Designing a nanobody against a cyclophilin-like domain

A tryptophan sits on a strand of this target, a cyclophilin-like domain-containing protein from Pasteurellaceae, offering a broad aromatic ring to an approaching nanobody. Every structure and outcome here is computed, and none has been measured.

Target: MRKTGLLSLLLSIFMLPNAAAENTVKYRGNTMNITIGQSTFSTELADTKAAQELTALLPLTLEMQDHLSNEKFAELPKDLSRNDQAVGRIEAGDIMLWGGNTLVVFYESFQSSYRYTKLGKIKNTAQLKNAVGAGKVTMTFSP

Starting nanobody: QVQLQESGGGLVQPGGSLRLSCAASGTTYPLGFMGWYRQAPGKERELVASIDIYPKAKYAESVEGRFTISRDNVKNTLYLQMNSLKPEDTAMYYCRDDERDSWGQGTQVTVSS

The two are predicted to dock like this:
Amino acid sequence: MRKTGLLSLLLSIFMLPNAAAENTVKYRGNTMNITIGQSTFSTELADTKAAQELTALLPLTLEMQDHLSNEKFAELPKDLSRNDQAVGRIEAGDIMLWGGNTLVVFYESFQSSYRYTKLGKIKNTAQLKNAVGAGKVTMTFSP
Amino acid sequence: QVQLQESGGGLVQPGGSLRLSCAASGTTYPLGFMGWYRQAPGKERELVASIDIYPKAKYAESVEGRFTISRDNVKNTLYLQMNSLKPEDTAMYYCRDDERDSWGQGTQVTVSS
Repeated sequence: MRKTGLLSLLLSIFMLPNAAAENTVKYRGNTMNITIGQSTFSTELADTKAAQELTALLPLTLEMQDHLSNEKFAELPKDLSRNDQAVGRIEAGDIMLWGGNTLVVFYESFQSSYRYTKLGKIKNTAQLKNAVGAGKVTMTFSP
Repeated sequence: QVQLQESGGGLVQPGGSLRLSCAASGTTYPLGFMGWYRQAPGKERELVASIDIYPKAKYAESVEGRFTISRDNVKNTLYLQMNSLKPEDTAMYYCRDDERDSWGQGTQVTVSS
């Protein structure tokens, strides 16, 4: 198992430059849409195995629950491959995988010490917070 | 790299209650997916309850309705409230950090008349 003791320096984690340190293939044609009520948001999928696996599950309609007025989350129908990384700063529109099967859509920006696998990001977030609203919200994820 | 220390076990009569605690230290990032497991003599270790950061909790069927898992992220402490205890709950109880695959030493719970 890798040395989790590397986590002794949260500042070091926040300063890690290596989100692109892997030999990754850029998915230029890989997009996903999120429909919330009457609004549709275009996303850019991350260059991760989990993001590829997510596309194989689409379309999905999920009843999303709210967490801390920062993010909406729901369980996926199956586990995806994890490659958890320290994120540091979450930005509104970030889409992450927690714990293998939890899809998370962030609608606020803030500092986070948690580790996630990147799934993607919403390109234009200007109306995102208004669209998701307070509480539970239904989101449809489609090719 | 995380160190987990369980406490709160002991001897209790059937129908009684215990609250287990698991204090975590030695980590520079917060706890993620955590769980309580138990092992009775001669049996395999089994999941009792799990909880994540949202906090989504899941329970073994044998304890649902009687046990409650919870967490305090400020204190980095995991709890298991055990009510309506039965002799079948007698076991060594272990806290696990699932993300780091780390275990505590265990705390004994004995339910007998």

Numbering is sequential along each chain, with no antibody scheme. Initially, the binder's CDR2 loop lies against the target's Trp98 and its neighbours, while CDR1 meets the target loop carrying Tyr114. Each trial makes replacements in the parent, the best design so far.

What does T28H do in CDR1? The binder's Thr28 has no lasting contact with the target.

Result: Predicted affinity is about the same. His28 finds no partner either, which probably explains the indifference.

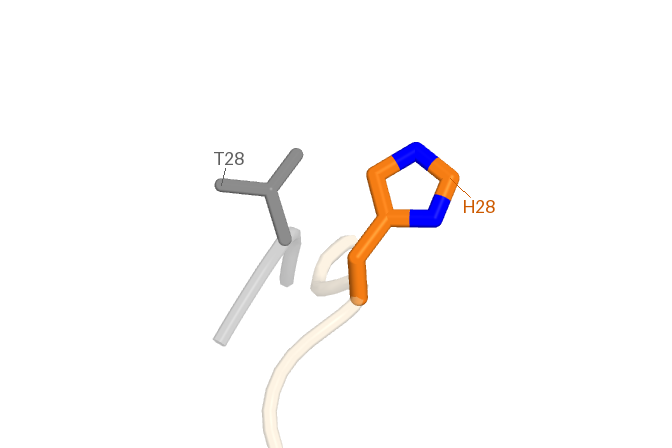
T28H, with no target residue near enough to draw; close-ups show old side chains in gray, new ones in orange and target residues in blue. These views use one predicted model apiece and draw its polar contacts as dashes; the text follows the consensus of the predictions, so the two can differ.

How does Y29M+Y54F+K56G fare? The binder's Tyr29 grazes target Ser113. Its Tyr54 rests against target His67, Phe73, Trp98, Thr102 and Val104 and hydrogen-bonds to Tyr116. Its Lys56 forms a salt bridge with target Glu75 and a hydrogen bond with Thr102.

Result: The variant underperforms in silico and cannot be placed reliably. Losing both the Tyr54 hydroxyl and the Lys56 charge may remove polar anchors, though the replacements cannot be judged separately.

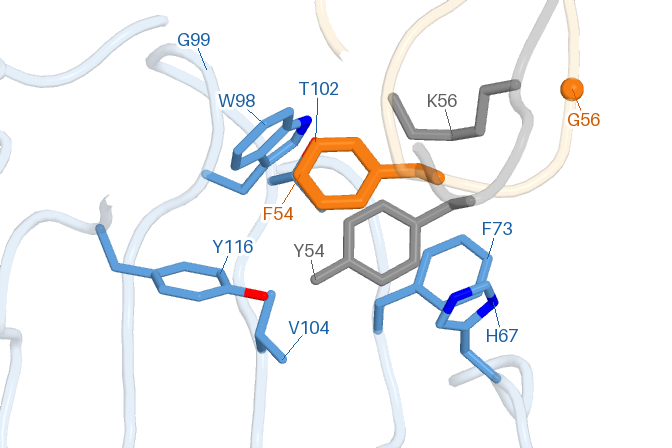
Y54F and K56G, with target residues including His67, Phe73, Trp98, Thr102 and Tyr116.

What about P30Y? The binder's Pro30 leans on target Tyr114.

Result: Predicted affinity hardly moves. The binder shifts, and its Tyr30 only brushes target Leu68 and Tyr114, so the larger ring seems to add little.

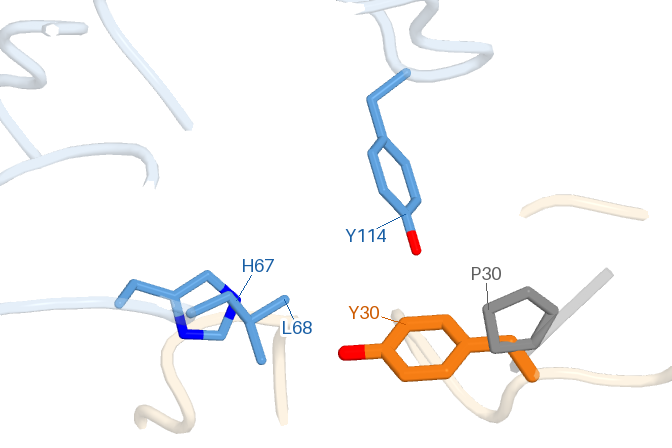
P30Y, with target His67, Leu68 and Tyr114.

Does Y29L matter on its own? The binder's Tyr29 only skims target Ser113.

Result: The variant is level with the parent in silico. Leu29 holds no contact, and the binder moves, its Pro30 slipping off target Tyr114. The tyrosine apparently contributes little at this stage.

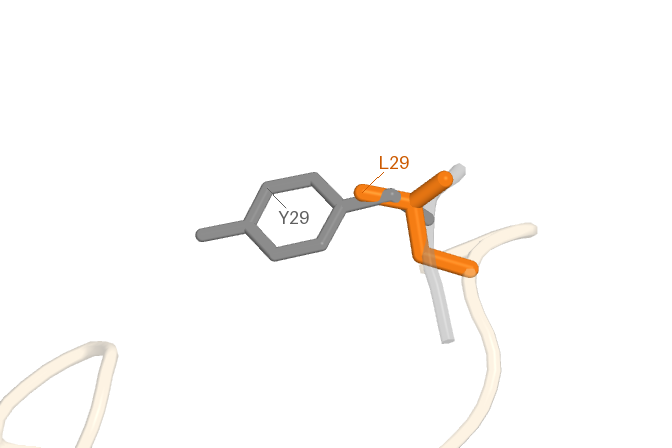
Y29L, with no target residue near enough to draw.

What follows from I53V in CDR2? The binder's Ile53 sits against target Trp98 and Tyr114.

Result: Predicted affinity is lower, and the pose becomes uncertain. Valine is one carbon smaller and may fill the space by these rings less well.

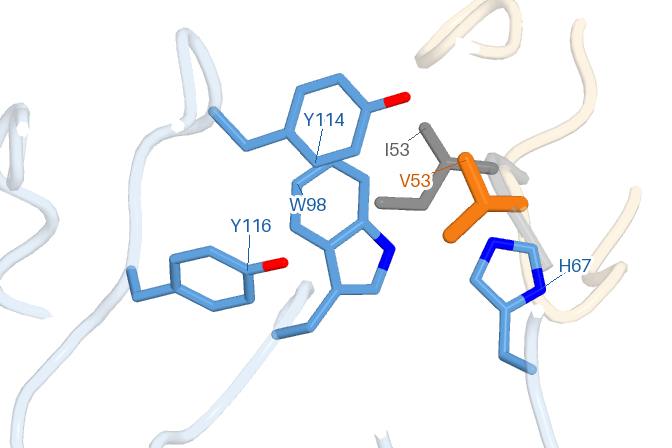
I53V, with target His67, Trp98, Tyr114 and Tyr116.

How does I53G+E99Y compare? The binder's Ile53 contacts target Trp98 and Tyr114, while its Glu99, in CDR3, has no regular partner.

Result: The pair underperforms in silico, with no dependable pose. Removing the side chain at 53 plausibly leaves a gap, but Tyr99 could also contribute.

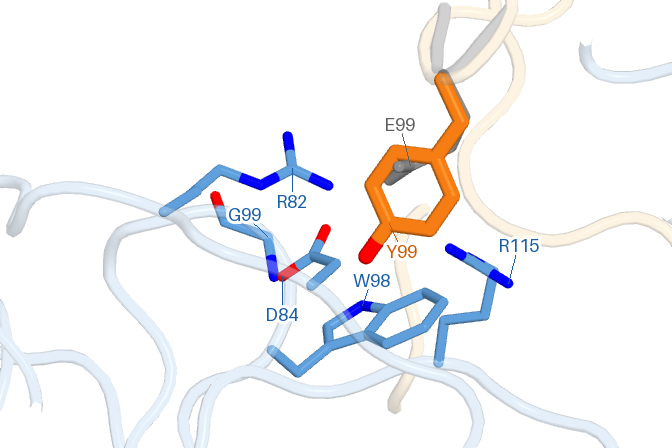
E99Y, with target Arg82, Asp84, Trp98, Gly99 and Arg115.

What happens with L31M+I53N+R100K? The binder's Leu31 grazes target Tyr114, its Ile53 lies on Trp98 and Tyr114, and its Arg100 makes no sustained contact.

Result: Predicted affinity is lower, and the placement is unclear. Polar asparagine may be a poor match for the aromatic rings, although it is not tested alone.

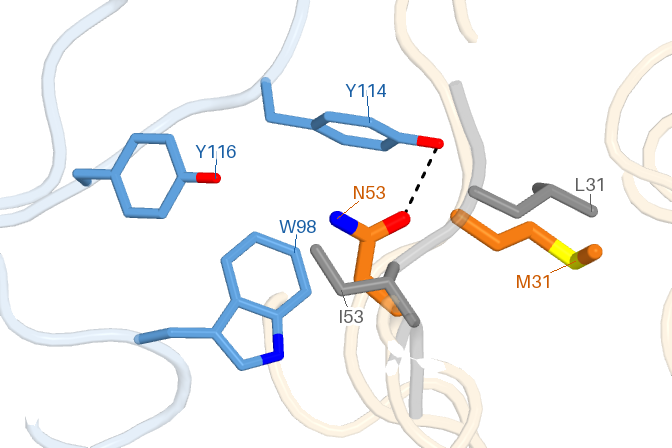
I53N and L31M, with target Trp98, Tyr114 and Tyr116.

What does G32A do in CDR1? The binder's Gly32 has only a glancing contact with target Trp98.

Result: Predicted affinity is far higher, and this becomes the parent. Ala32 nestles against target Trp98 and Tyr114. The pose shifts, and the binder's Pro30 trades packing on Tyr114 for a backbone hydrogen bond to it. The added methyl probably fills a small hollow, and may also steady the loop, since alanine is less flexible than glycine.

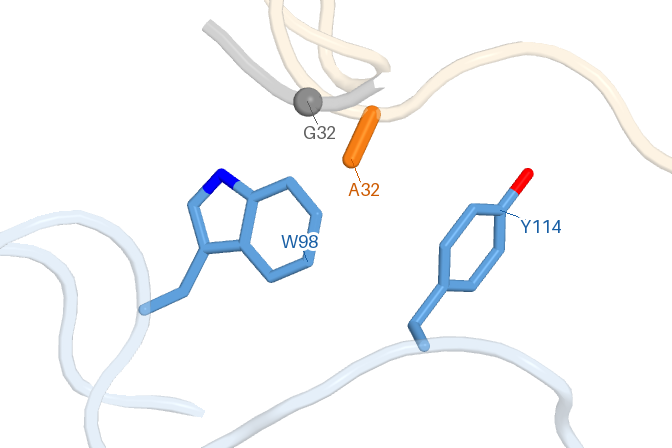
G32A, with target Trp98 and Tyr114.

How does Y29L+D52E+I53L fare? In this parent, binder Tyr29 rests on target Ser113, binder Asp52 touches and hydrogen-bonds to Trp98, and binder Ile53 meets Trp98 and Tyr114.

Result: It outperforms the parent in silico, and all three replacements carry forward. Leu29 lies against target Ser112 and Tyr114, Glu52 keeps the hydrogen bond, and Leu53 additionally reaches target His67. Binder Pro30 gains target Leu68, and binder Tyr54 regains Thr102 and Val104, while binder Phe33 and Lys56 lose packing on target Gly99 and Glu75, respectively. A better overall fit is plausible, but no single replacement can claim it.

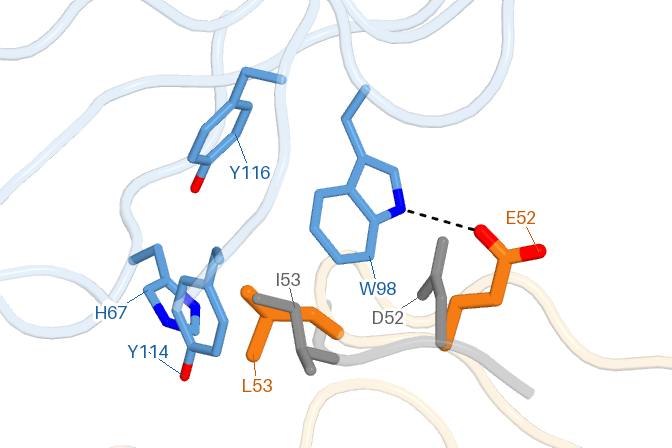
I53L and D52E, with target His67, Trp98, Tyr114 and Tyr116.

What comes of F33G+L53F+Y54H? The binder's Phe33 lies on target Trp98, and its Leu53 on His67, Trp98 and Tyr114. Its Tyr54 fits among target residues including Phe73 and Val104, hydrogen-bonding to Glu71 and Tyr116.

Result: Predicted affinity is much lower, and no trustworthy pose emerges. Every replacement alters a contact with target Trp98, so the packing there may be disrupted from several sides.

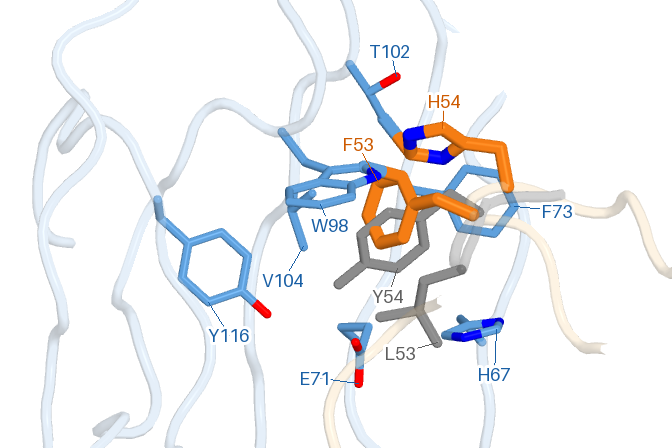
Y54H and L53F, with target residues including His67, Glu71, Phe73, Trp98 and Tyr116.

What is the effect of L29V? The binder's Leu29 sits against target Ser112 and Tyr114.

Result: The variant underperforms in silico. Val29 just brushes target Tyr114, suggesting that it is too short for this pose.

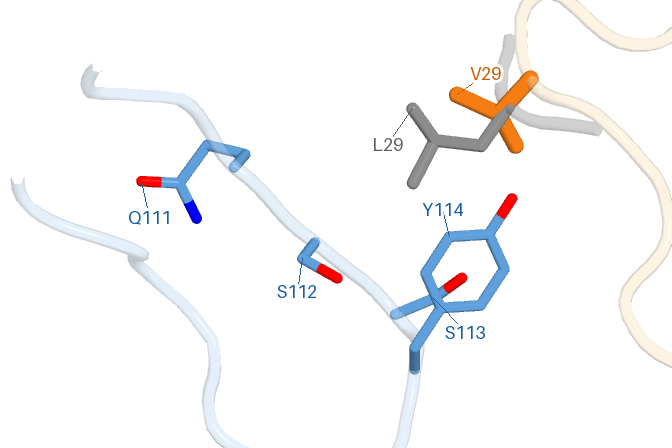
L29V, with target Gln111, Ser112, Ser113 and Tyr114.

How about L29E+P55F? The binder's Leu29 contacts target Ser112 and Tyr114, and its Pro55 touches target Phe73.

Result: Predicted affinity is higher, and both replacements enter the parent. Glu29 hydrogen-bonds to target Ser112 and Ser113, including the latter's backbone, while still lying against Tyr114. Phe55 covers target His67 and Phe73, and the binder's framework Asn73 switches from packing on His67 to hydrogen-bonding with it. A carboxylate suits the serine loop and a ring suits the aromatic patch, so either or both may help.

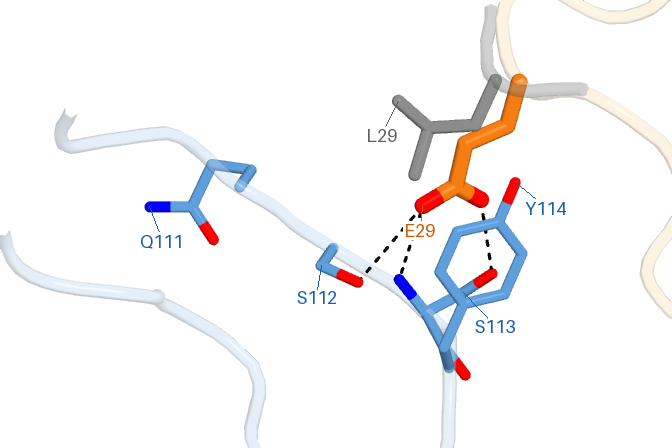
L29E, with target Gln111, Ser112, Ser113 and Tyr114.

What does L53I+F55G do? The binder's Leu53 meets target His67, Trp98 and Tyr114, and its Phe55 lies over His67 and Phe73.

Result: It underperforms by a wide margin in silico. Ile53 keeps the same partners, whereas Gly55 loses contact. The missing ring is the likelier cause, though a subtler misfit of isoleucine is possible.

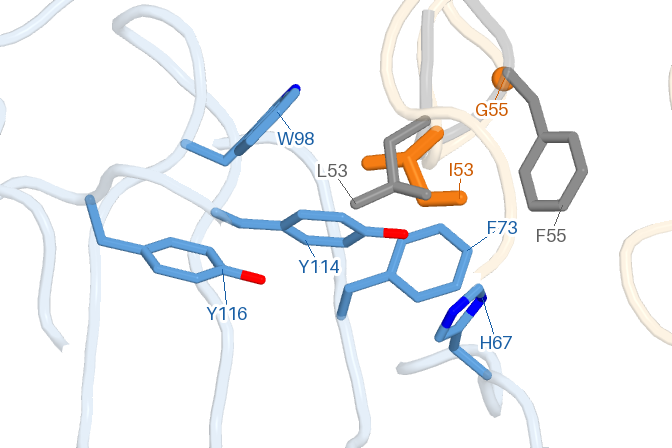
L53I and F55G, with target His67, Phe73, Trp98, Tyr114 and Tyr116.

How does L53I+Y54M compare? The binder's Leu53 adjoins target His67, Trp98 and Tyr114. Its Tyr54 packs widely and hydrogen-bonds to target Glu71 and Tyr116.

Result: Predicted affinity is far lower, with the pose unresolved. Methionine has neither ring nor hydroxyl, and since earlier designs adopt a pose with Ile53, suspicion falls mainly on position 54.

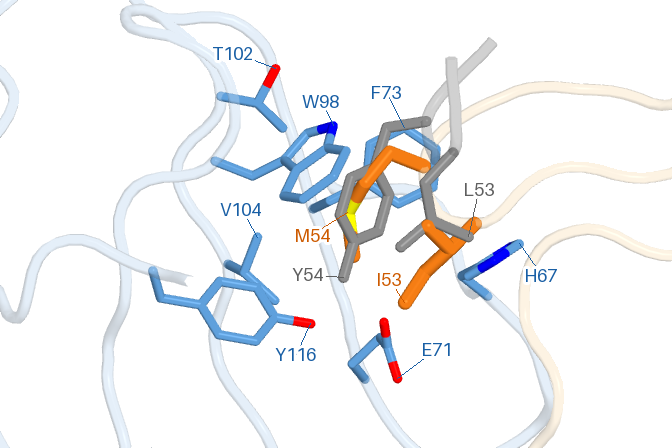
Y54M and L53I, with target residues including His67, Glu71, Phe73, Trp98 and Tyr116.

What happens with P30S+L53F+F55M? The binder's Pro30 touches target Leu68 and bonds through its backbone to Tyr114. Its Leu53 contacts target His67, Trp98 and Tyr114, and its Phe55 covers His67 and Phe73.

Result: The variant greatly underperforms in silico. Ser30 keeps the backbone bond but loses target Leu68, Phe53 retains leucine's partners, and Met55 holds only target Phe73. Binder Asn73 also loses its hydrogen bond to His67. Thinner coverage of target His67 and Leu68 may outweigh new contacts to Tyr114 and Thr102.

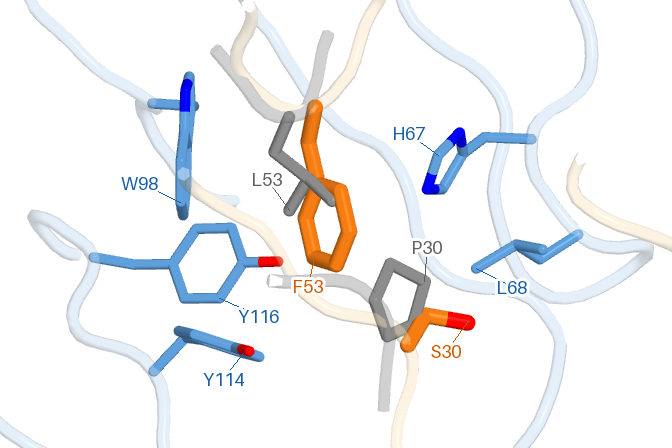
L53F and P30S, with target His67, Leu68, Trp98, Tyr114 and Tyr116.

What about L53T+F55D? The binder's Leu53 and Phe55 share target His67, with the leucine also on Trp98 and Tyr114 and the phenylalanine on Phe73.

Result: Predicted affinity is much lower. Thr53 hydrogen-bonds to target His67 and touches Trp98 but loses Tyr114, and Asp55 makes no lasting contact. Binder Glu29 also lets go of target Ser113 and Tyr114. Small polar side chains seem poor substitutes on this aromatic surface.

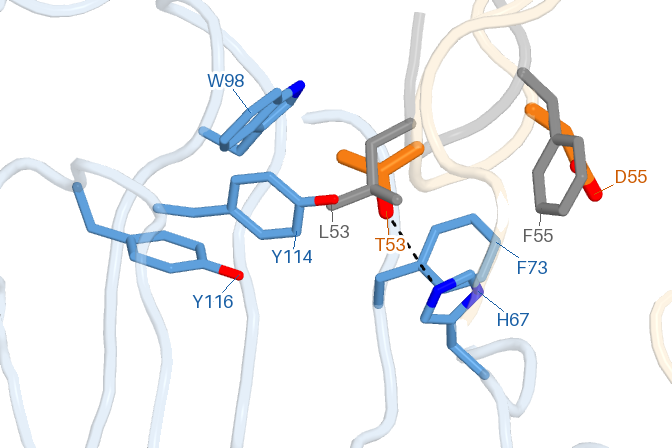
L53T and F55D, with target His67, Phe73, Trp98, Tyr114 and Tyr116.

The best design overall is Y29E+G32A+D52E+I53L+P55F. It has a confidently modelled interface and far higher predicted affinity than the start.

Final nanobody: QVQLQESGGGLVQPGGSLRLSCAASGTTEPLAFMGWYRQAPGKERELVASIELYFKAKYAESVEGRFTISRDNVKNTLYLQMNSLKPEDTAMYYCRDDERDSWGQGTQVTVSS

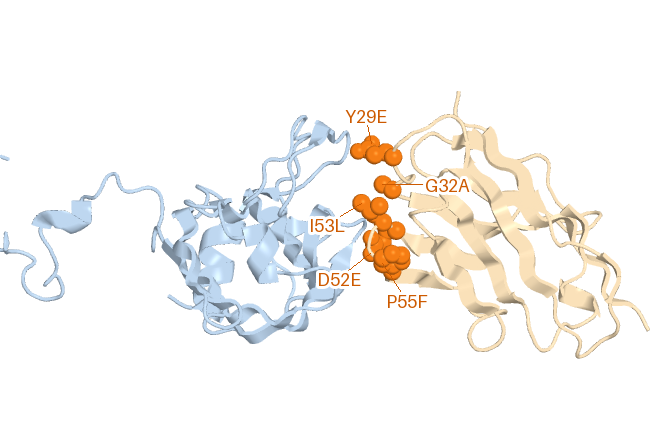
The whole final complex, with the target pale blue, the binder pale orange and side chains that differ from the start as orange spheres.

The predictions favor close hydrophobic packing on the target's Trp98, Tyr114, His67 and Phe73. On the binder, that means alanine at 32, the clearest single gain, and a fairly large aliphatic residue such as leucine at 53. Phenylalanines at 33 and 55 and proline at 30 complete the cover. Tyrosine at 54 combines a ring for packing with a hydroxyl for target Glu71 and Tyr116, although it was only ever replaced alongside other residues.

Around this core, the predictions favor polar side chains with enough reach: binder Glu29 for target Ser112 and Ser113, Glu52 for Trp98, Lys56 for Glu75, and Asn73 for His67. Their separate contributions remain untested. The choices to avoid are valine at binder position 29 or 53 and, on the evidence of combined replacements, giving up the ring at 55, replacing Tyr54, or putting small or polar residues at 53.